# Swaps in a nanobody against Sigma-70 region 4

The target is Sigma-70, region 4, from Saccharopolyspora.

Target sequence: MVGTVTTYRVEVERGKKYWTVYVPAVDRWTQARKVSEIGEMAQDLIECMLDVPAAEIELDIHIDLPAEVQERLDRAEALRAEAAQAQGKAAEELRGAAATLHDIGLSMREIGQVLGVSYQRAHQLVSGGRQAA

Starting nanobody, numbered sequentially along the chain: QVQLQESGGGLVQAGDSLRLSCAASGRISRFYIMGWFRQAPGKEREFVAASRARTYYADSVKGRFTISRNNAKNTVYLQMNSLKPEDTAVYYCVATEEFHAGGFDDEDQYDYWGQGTQVTVSS

Modelled complex:
């Protein structure tokens, strides 16, 4: 039976060759060669020092990054969100275009040819576009 | 004040099994990593096995040796099966409270070393 799941804070910073990984709840350090190993190493330390099974462990990982690195990561995230929003708006416009072409009498084949999409995609756009308004 | 003491060594024949034990004494919090190194006559000391939440083995002993531990007693064991003359060595118990920069097979990883126990495997 799985007991209570506990969330442990994990404090991470870059050392010379390795990521240094500190778990305040056990007041001990471990290390990770790669960022992808940080969670595994922190869990291993907690399991060993507190005698708790992995299923009872959740991690709250905080990586100490240089300010300029954090700023670049924040900008990259913002740009990805803008791209996702732009893709959503483009899809709305395409559905609108397909719906208008359908209303003036074009066949699904003609709509696909005009919009540069497959027949099946043209059908989807016309169906979705009519529902969006 | 913390001391590691090995036991269970001895003389056996090829193919036999042997179980080493290592107990910690003194005032110590729980060890994070415990393990074993060995040194054959005239050779450099080499890694055998280590245990934290997972276990690790040198290629030469994988499948034949099993490391286990009892955290409540700060005790580590090495079950050695299918012993070969090449396994003849002094076996050292090792331990550390933290995982330092480096590998688990690095001697500098371990702050505590036992005195060693002799294992001799005759043909």
């Amino acid at each position: 039976m799985v007991g209570t799941v506990t969330t442990y804070r994990v404090e991470v910073e870059r050392g010379k060759k390795y990521w240094t990984v500190y778990v305040p709840a056990v007041d001990r350090w471990t290390q990770a060669r790669k960022v992808s190993e940080i969670g595994e190493m922190a869990q291993d330390l907690i399991e060993c020092m507190l005698d708790v099974p992995a299923a009872e462990i959740e991690l709250d990982i905080h990586i100490d990054l240089p300010a300029e690195v954090q700023e670049r990561l924040d900008r990259a995230e913002a740009l990805r969100a803008e791209a996702a929003q732009a893709q959503g708006k483009a899809a709305e416009e395409l559905r609108g275009a397909a719906a208008t072409l359908h209303d003036i009498g074009l066949s699904m084949r003609e709509i696909g040819q005009v919009l540069g999409v497959s027949y099946q995609r043209a059908h989807q756009l016309v169906s979705g576009g009519r529902q969006a308004a | 004040q913390v001391q590691l003491q090995e036991s269970g060594g001895g003389l056996v024949q090829a193919g036999d099994s042997l179980r080493l034990s290592c107990a910690a004494s003194g005032r110590i919090s729980r060890f994070y990593i415990m393990g074993w190194f060995r040194q054959a006559p005239g050779k450099e000391r080499e890694f055998v096995a280590a245990s934290r939440a997972r276990t690790y083995y040198a290629d030469s002993v994988k499948g034949r040796f099993t490391i286990s531990r009892n955290n409540a007693k700060n005790t580590v064991y090495l079950q050695m099966n299918s012993l070969k003359p090449e396994d003849t060595a002094v076996y050292y118990c090792v331990a550390t409270e933290e995982f330092h920069a480096g590998g688990f097979d690095d001697e500098d990883q371990y702050d505590y070393w036992g005195q060693g126990t002799q294992v001799t495997v005759s043909s």

All structures and outcomes here are computed predictions, plausible but untested by experiment.

## Trial 1: A53→S/E98→P

Predicted affinity is lower with A53→S/E98→P, so the starting design remains the reference. In it, A53 of CDR2 rests against target D44 and hydrogen-bonds to it through the backbone. E98 of CDR3 lies against target R28 and bonds to the backbone of W29. The variant cannot be placed reliably. Proline lacks glutamate's polar group and restricts the loop, but either swap could be responsible.

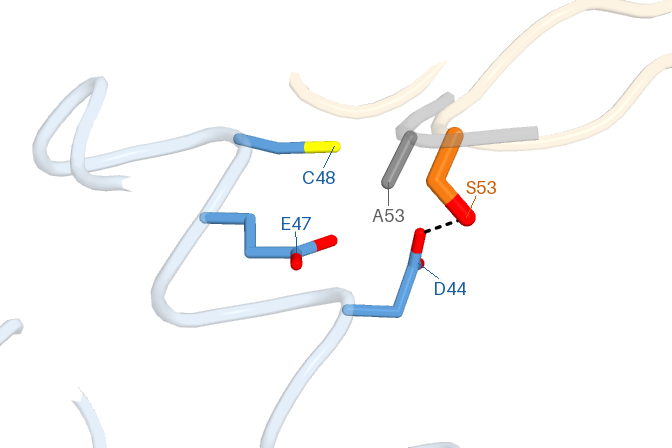
A53→S is shown with the old side chain in gray, the new one in orange and target D44, E47 and C48 in blue. Dashes in these pictures mark polar contacts in a single prediction; a bond that most other predictions lack is treated as absent in the text.

## Trial 2: Y32→K

Y32→K is expected to hurt. This CDR1 tyrosine hydrogen-bonds to target D44 and covers helix residues D44, L45 and C48. Lysine gives no dependable pose. Although it could pair with an aspartate, its flexible, charged chain is probably a poor substitute for a ring on this partly nonpolar patch.

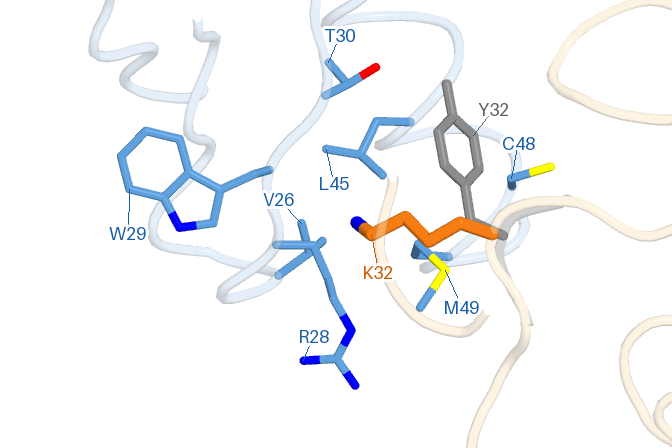
Y32→K is laid onto the earlier pose, near target T30, L45, C48 and M49.

## Trial 3: E97→Q/H100→N

Computed binding goes down with E97→Q/H100→N. In the reference these CDR3 residues only graze the target, E97 at R28 and H100 at Q31, and the variant's placement is uncertain. Removing a negative charge near the arginine may matter, but such faint contacts do not explain the result.

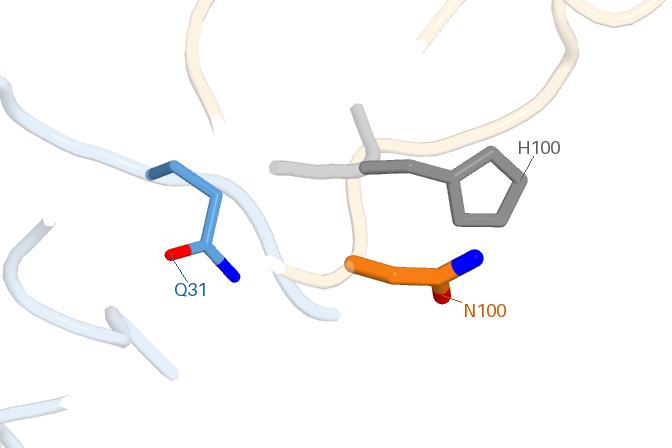
H100→N is shown beside target Q31.

## Trial 4: F99→M/H100→I

With F99→M/H100→I, predicted affinity is higher, and this design becomes the reference. Binder F99 lies against target T30, Q31 and M41. Methionine keeps the T30 and M41 contacts and adds a backbone-to-backbone hydrogen bond with target W29, while the new I100 just brushes W29 and Q31. A flexible hydrophobic side chain may let CDR3 settle closer to the target strand, though neither swap is tested alone.

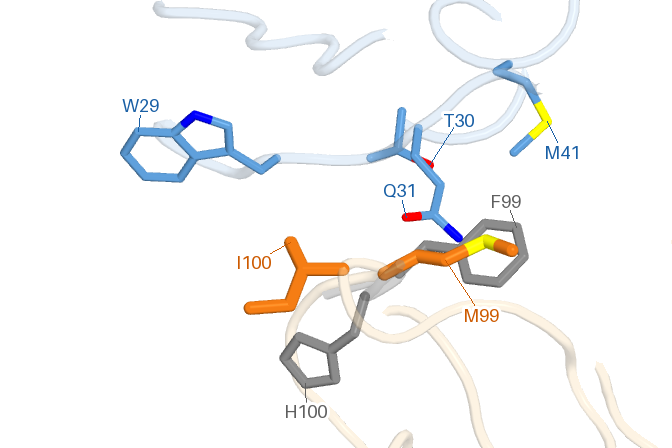
F99→M/H100→I is shown with target W29, T30, Q31 and M41.

## Trial 5: G102→W

G102→W sends computed binding sharply down. The CDR3 glycine bonds through its backbone to target Q31, whereas the tryptophan variant has no well-defined binding position. Glycine takes little room and allows unusual backbone angles, and the loop may need either property here.

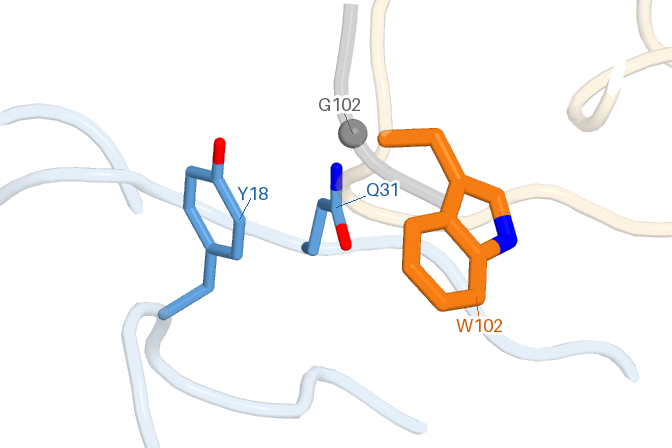
G102→W is overlaid on the earlier pose, beside target Y18 and Q31.

## Trial 6: R54→N

Predicted affinity is lower after R54→N. In the reference, the backbone of this CDR2 arginine bonds to target D44, which asparagine hardly reaches. Elsewhere, binder Y32 gains a hydrogen bond to target T30 but loses contact with M49, and binder E97 gains packing and a salt bridge with target R28. The gains do not compensate, perhaps because a positive charge suits the acidic helix nearby.

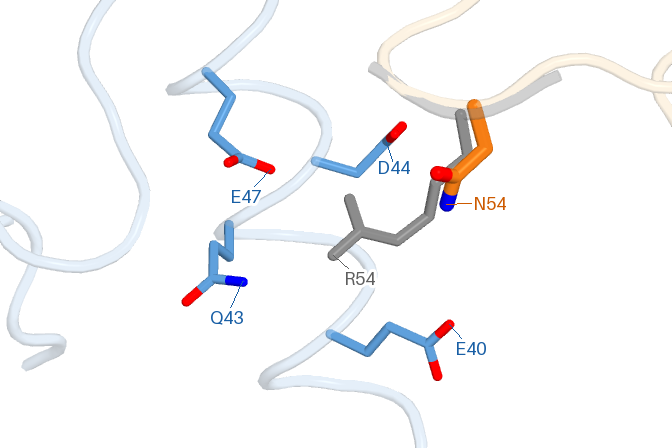
R54→N is shown near target E40, Q43, D44 and E47.

## Trial 7: G102→I/G103→T

The pair G102→I/G103→T is expected to hurt badly. Binder G102 supplies the backbone bond to target Q31, while G103 has no lasting contact. With both replaced, the complex is unresolved. These β-branched side chains could stiffen or crowd CDR3, consistent with trial 5, but their effects cannot be separated.

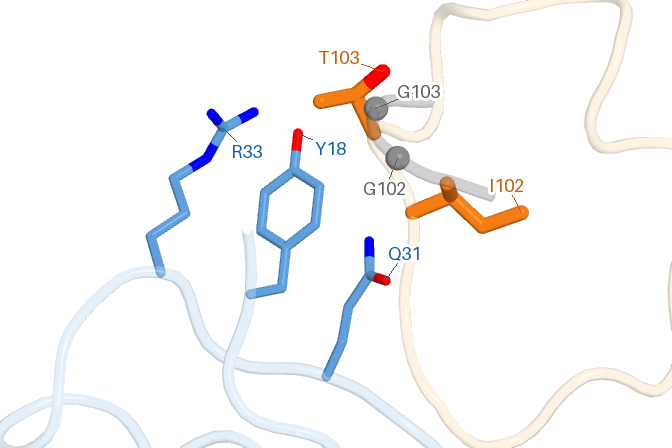
G102→I/G103→T is laid onto the earlier pose, with target Y18, Q31 and R33.

## Trial 8: R30→L/A53→S

R30→L/A53→S gives much lower predicted affinity. R30 of CDR1 bonds to the backbone of target C48, leans on M49 and forms a salt bridge with D51. Binder A53 sits against target D44 and E47. No trustworthy pose emerges for the variant. Leucine cannot reproduce arginine's polar contacts, a plausible cause, although the serine also appears in trial 1 and may contribute.

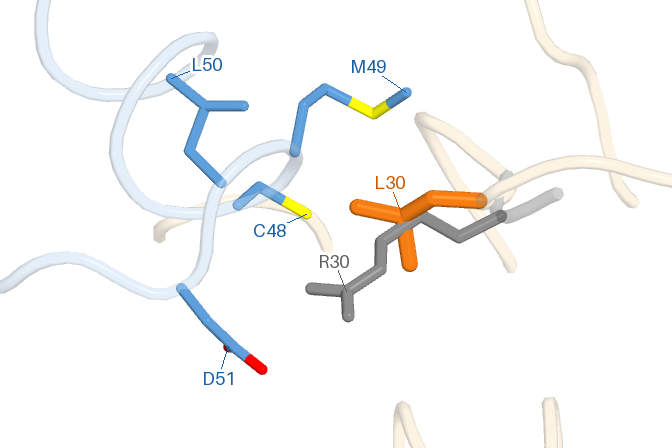
R30→L is overlaid on the earlier pose, near target C48, M49, L50 and D51.

## Trial 9: G103→E/F104→Y

Computed binding goes up with G103→E/F104→Y, and both swaps enter the reference. Where glycine has no regular partner, E103 lies against target Y18 and hydrogen-bonds to it. Binder position 104 makes no persistent contact with either ring. Binder Y32 also trades its contact with target M49 for a bond to T30. The longer, polar side chain at 103 is the likelier contributor, but an indirect effect of Y104 remains possible.

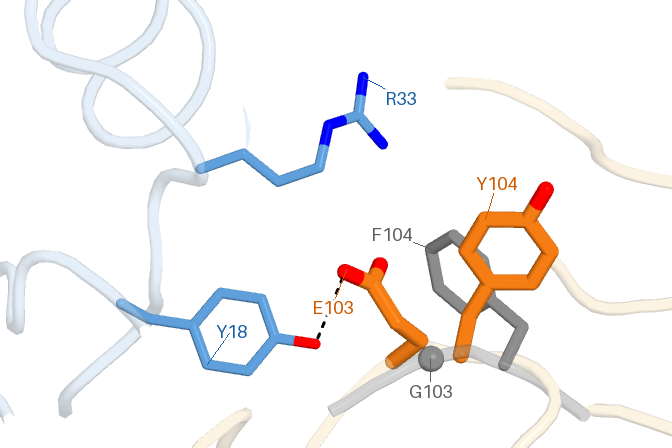
G103→E/F104→Y is shown with target Y18 and R33.

## Trial 10: M99→L/I100→P

Predicted affinity is far lower for M99→L/I100→P. In the reference, binder M99 pairs its backbone with target W29 and touches T30, while I100 now rests on W29. The variant finds no convincing fit. Proline may distort the stretch that pairs with the target strand, and branched leucine may fit less easily than methionine.

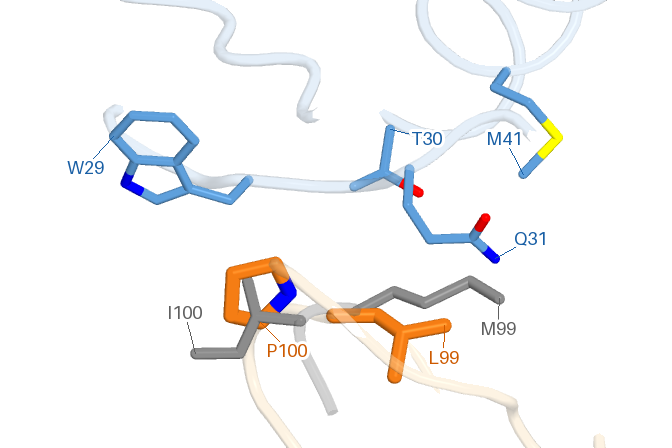
M99→L/I100→P is shown beside target W29, T30, Q31 and M41.

## Trial 11: Y32→K/R52→F

Computed binding drops steeply with Y32→K/R52→F. Binder Y32 bonds to target T30 and D44 and covers L45 and C48. R52 of CDR2 lies along target M41 and forms a salt bridge with D44. The variant's pose is doubtful. Phenylalanine cannot make that bridge, but Y32→K is already unfavorable alone, so the cost of losing R52 is unknown.

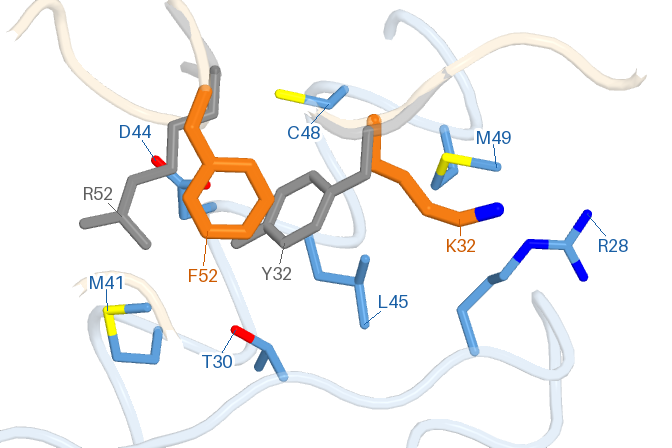
Y32→K/R52→F is laid onto the earlier pose, among target T30, M41, D44, L45 and C48.

## Trial 12: Y32→S

On its own, Y32→S is expected to hurt greatly. The tyrosine spans the target's strand at T30 and its helix at D44, L45 and C48, and with serine no reliable complex is found. Serine keeps a hydroxyl but lacks the reach and the broad surface. Together with the lysine result, this suggests that the ring matters.

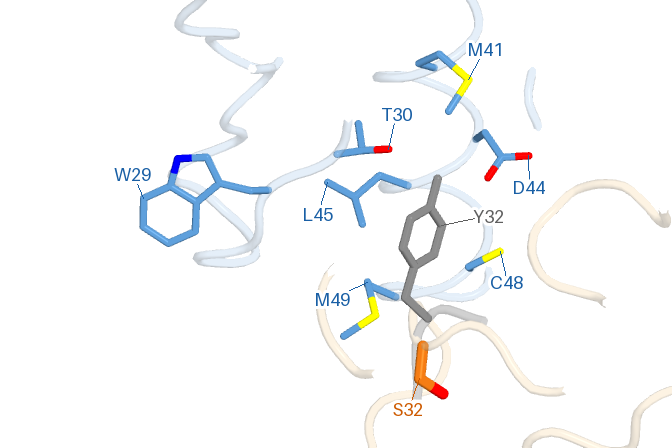
Y32→S is overlaid on the earlier pose, near target T30, D44, L45 and C48.

## Trial 13: F31→I

F31→I leaves predicted affinity much lower. This CDR1 phenylalanine only skims target M49, yet the isoleucine variant cannot be positioned with any certainty. Direct contacts do not explain the drop. The ring may support the loop that presents binder R30 and Y32.

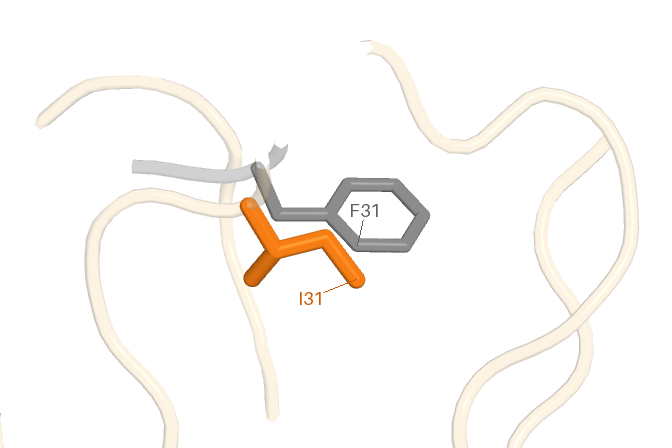
F31→I is shown with no target residue close enough to be drawn.

## Trial 14: E98→N

E98→N is expected to help, and it joins the reference. Like glutamate, asparagine touches target W29 and bonds to its backbone, but it gives up the contact with R28. Binder R30 gains a backbone hydrogen bond to target R28, while binder E103 stops resting on target Y18. The shorter, neutral side chain may preserve the useful bond while freeing that target arginine to meet CDR1.

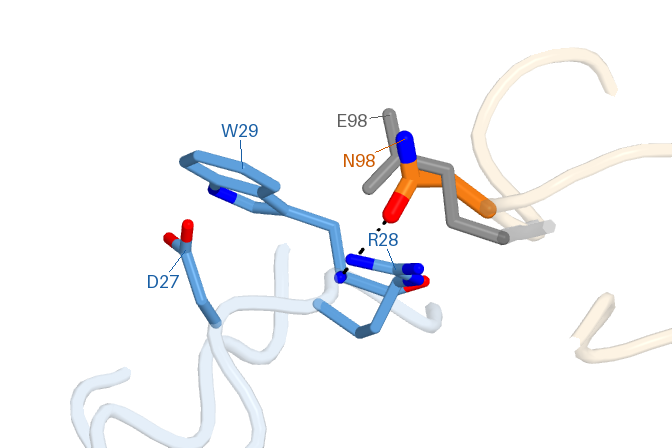
E98→N is shown with target D27, R28 and W29.

## Trial 15: A53→D/I100→V

With A53→D/I100→V, computed binding goes far down. Binder A53 sits against target D44 and E47, and I100 against target W29, but the variant has no credible pose. Aspartate would face like charges, making repulsion a likely cause. The smaller valine may also cover less of the tryptophan.

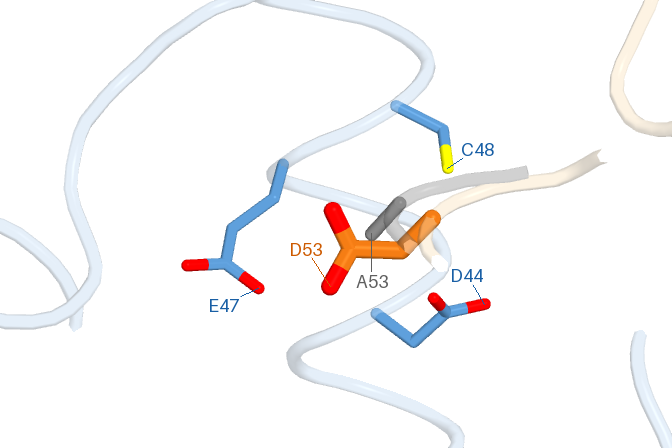
A53→D is shown near target D44, E47 and C48.

## Trial 16: E103→W

Predicted affinity is essentially unchanged by E103→W, so the reference keeps glutamate. E103 now forms a salt bridge with target R33, whereas tryptophan spreads over Y18, Q31, R33 and M41. Binder Y32 also loses its packing against target D44, and binder E97 its salt bridge with target R28. The added surface seems to roughly offset these losses.

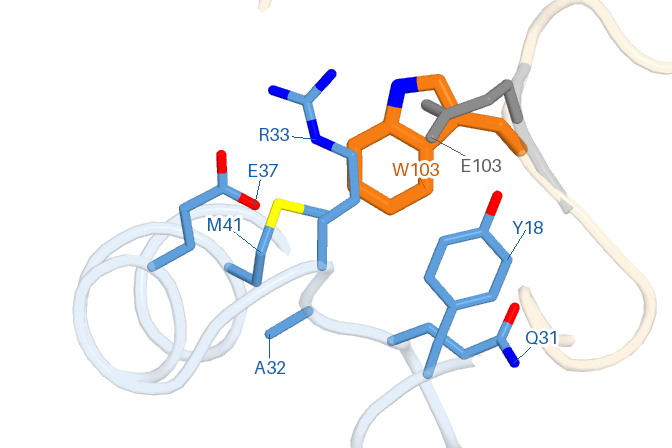
E103→W is shown among target Y18, Q31, R33 and M41.

## The final design

The best design comes from trial 14 and carries E98→N/F99→M/H100→I/G103→E/F104→Y. Its predicted affinity is far higher than the starting design's, and its interface is modelled with confidence.

Final sequence: QVQLQESGGGLVQAGDSLRLSCAASGRISRFYIMGWFRQAPGKEREFVAASRARTYYADSVKGRFTISRNNAKNTVYLQMNSLKPEDTAVYYCVATENMIAGEYDDEDQYDYWGQGTQVTVSS

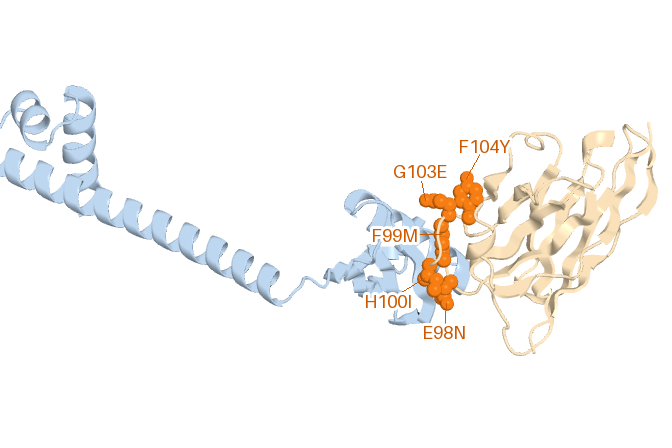
The final complex is shown with the target pale blue, the binder pale orange and the changed side chains as orange spheres.

## What this target wants from a binder

Along the target's acidic helix and the loop after it, the predictions favor an aromatic residue flanked by positive charges. Binder Y32 links target T30 and D44 while covering L45 and C48, and binder R30 and R52 pair with target D51 and D44, respectively. Keeping binder F31, R54 and a small, uncharged A53 is also favored.

Along the target strand from R28 to Q31, they favor a CDR3 that makes backbone hydrogen bonds, with a short polar N98, hydrophobic M99 and I100, and glycine at 102. Binder E97 and E103 pair with target R28 and R33 at either end, though tryptophan does about as well at 103.

The predictions argue most directly against lysine or serine at binder position 32, isoleucine at 31, asparagine at 54 and bulk at 102. An acid at 53, proline at 98 or 100, and hydrophobic replacements for R30 or R52 also look unfavorable, but that evidence comes only from paired swaps.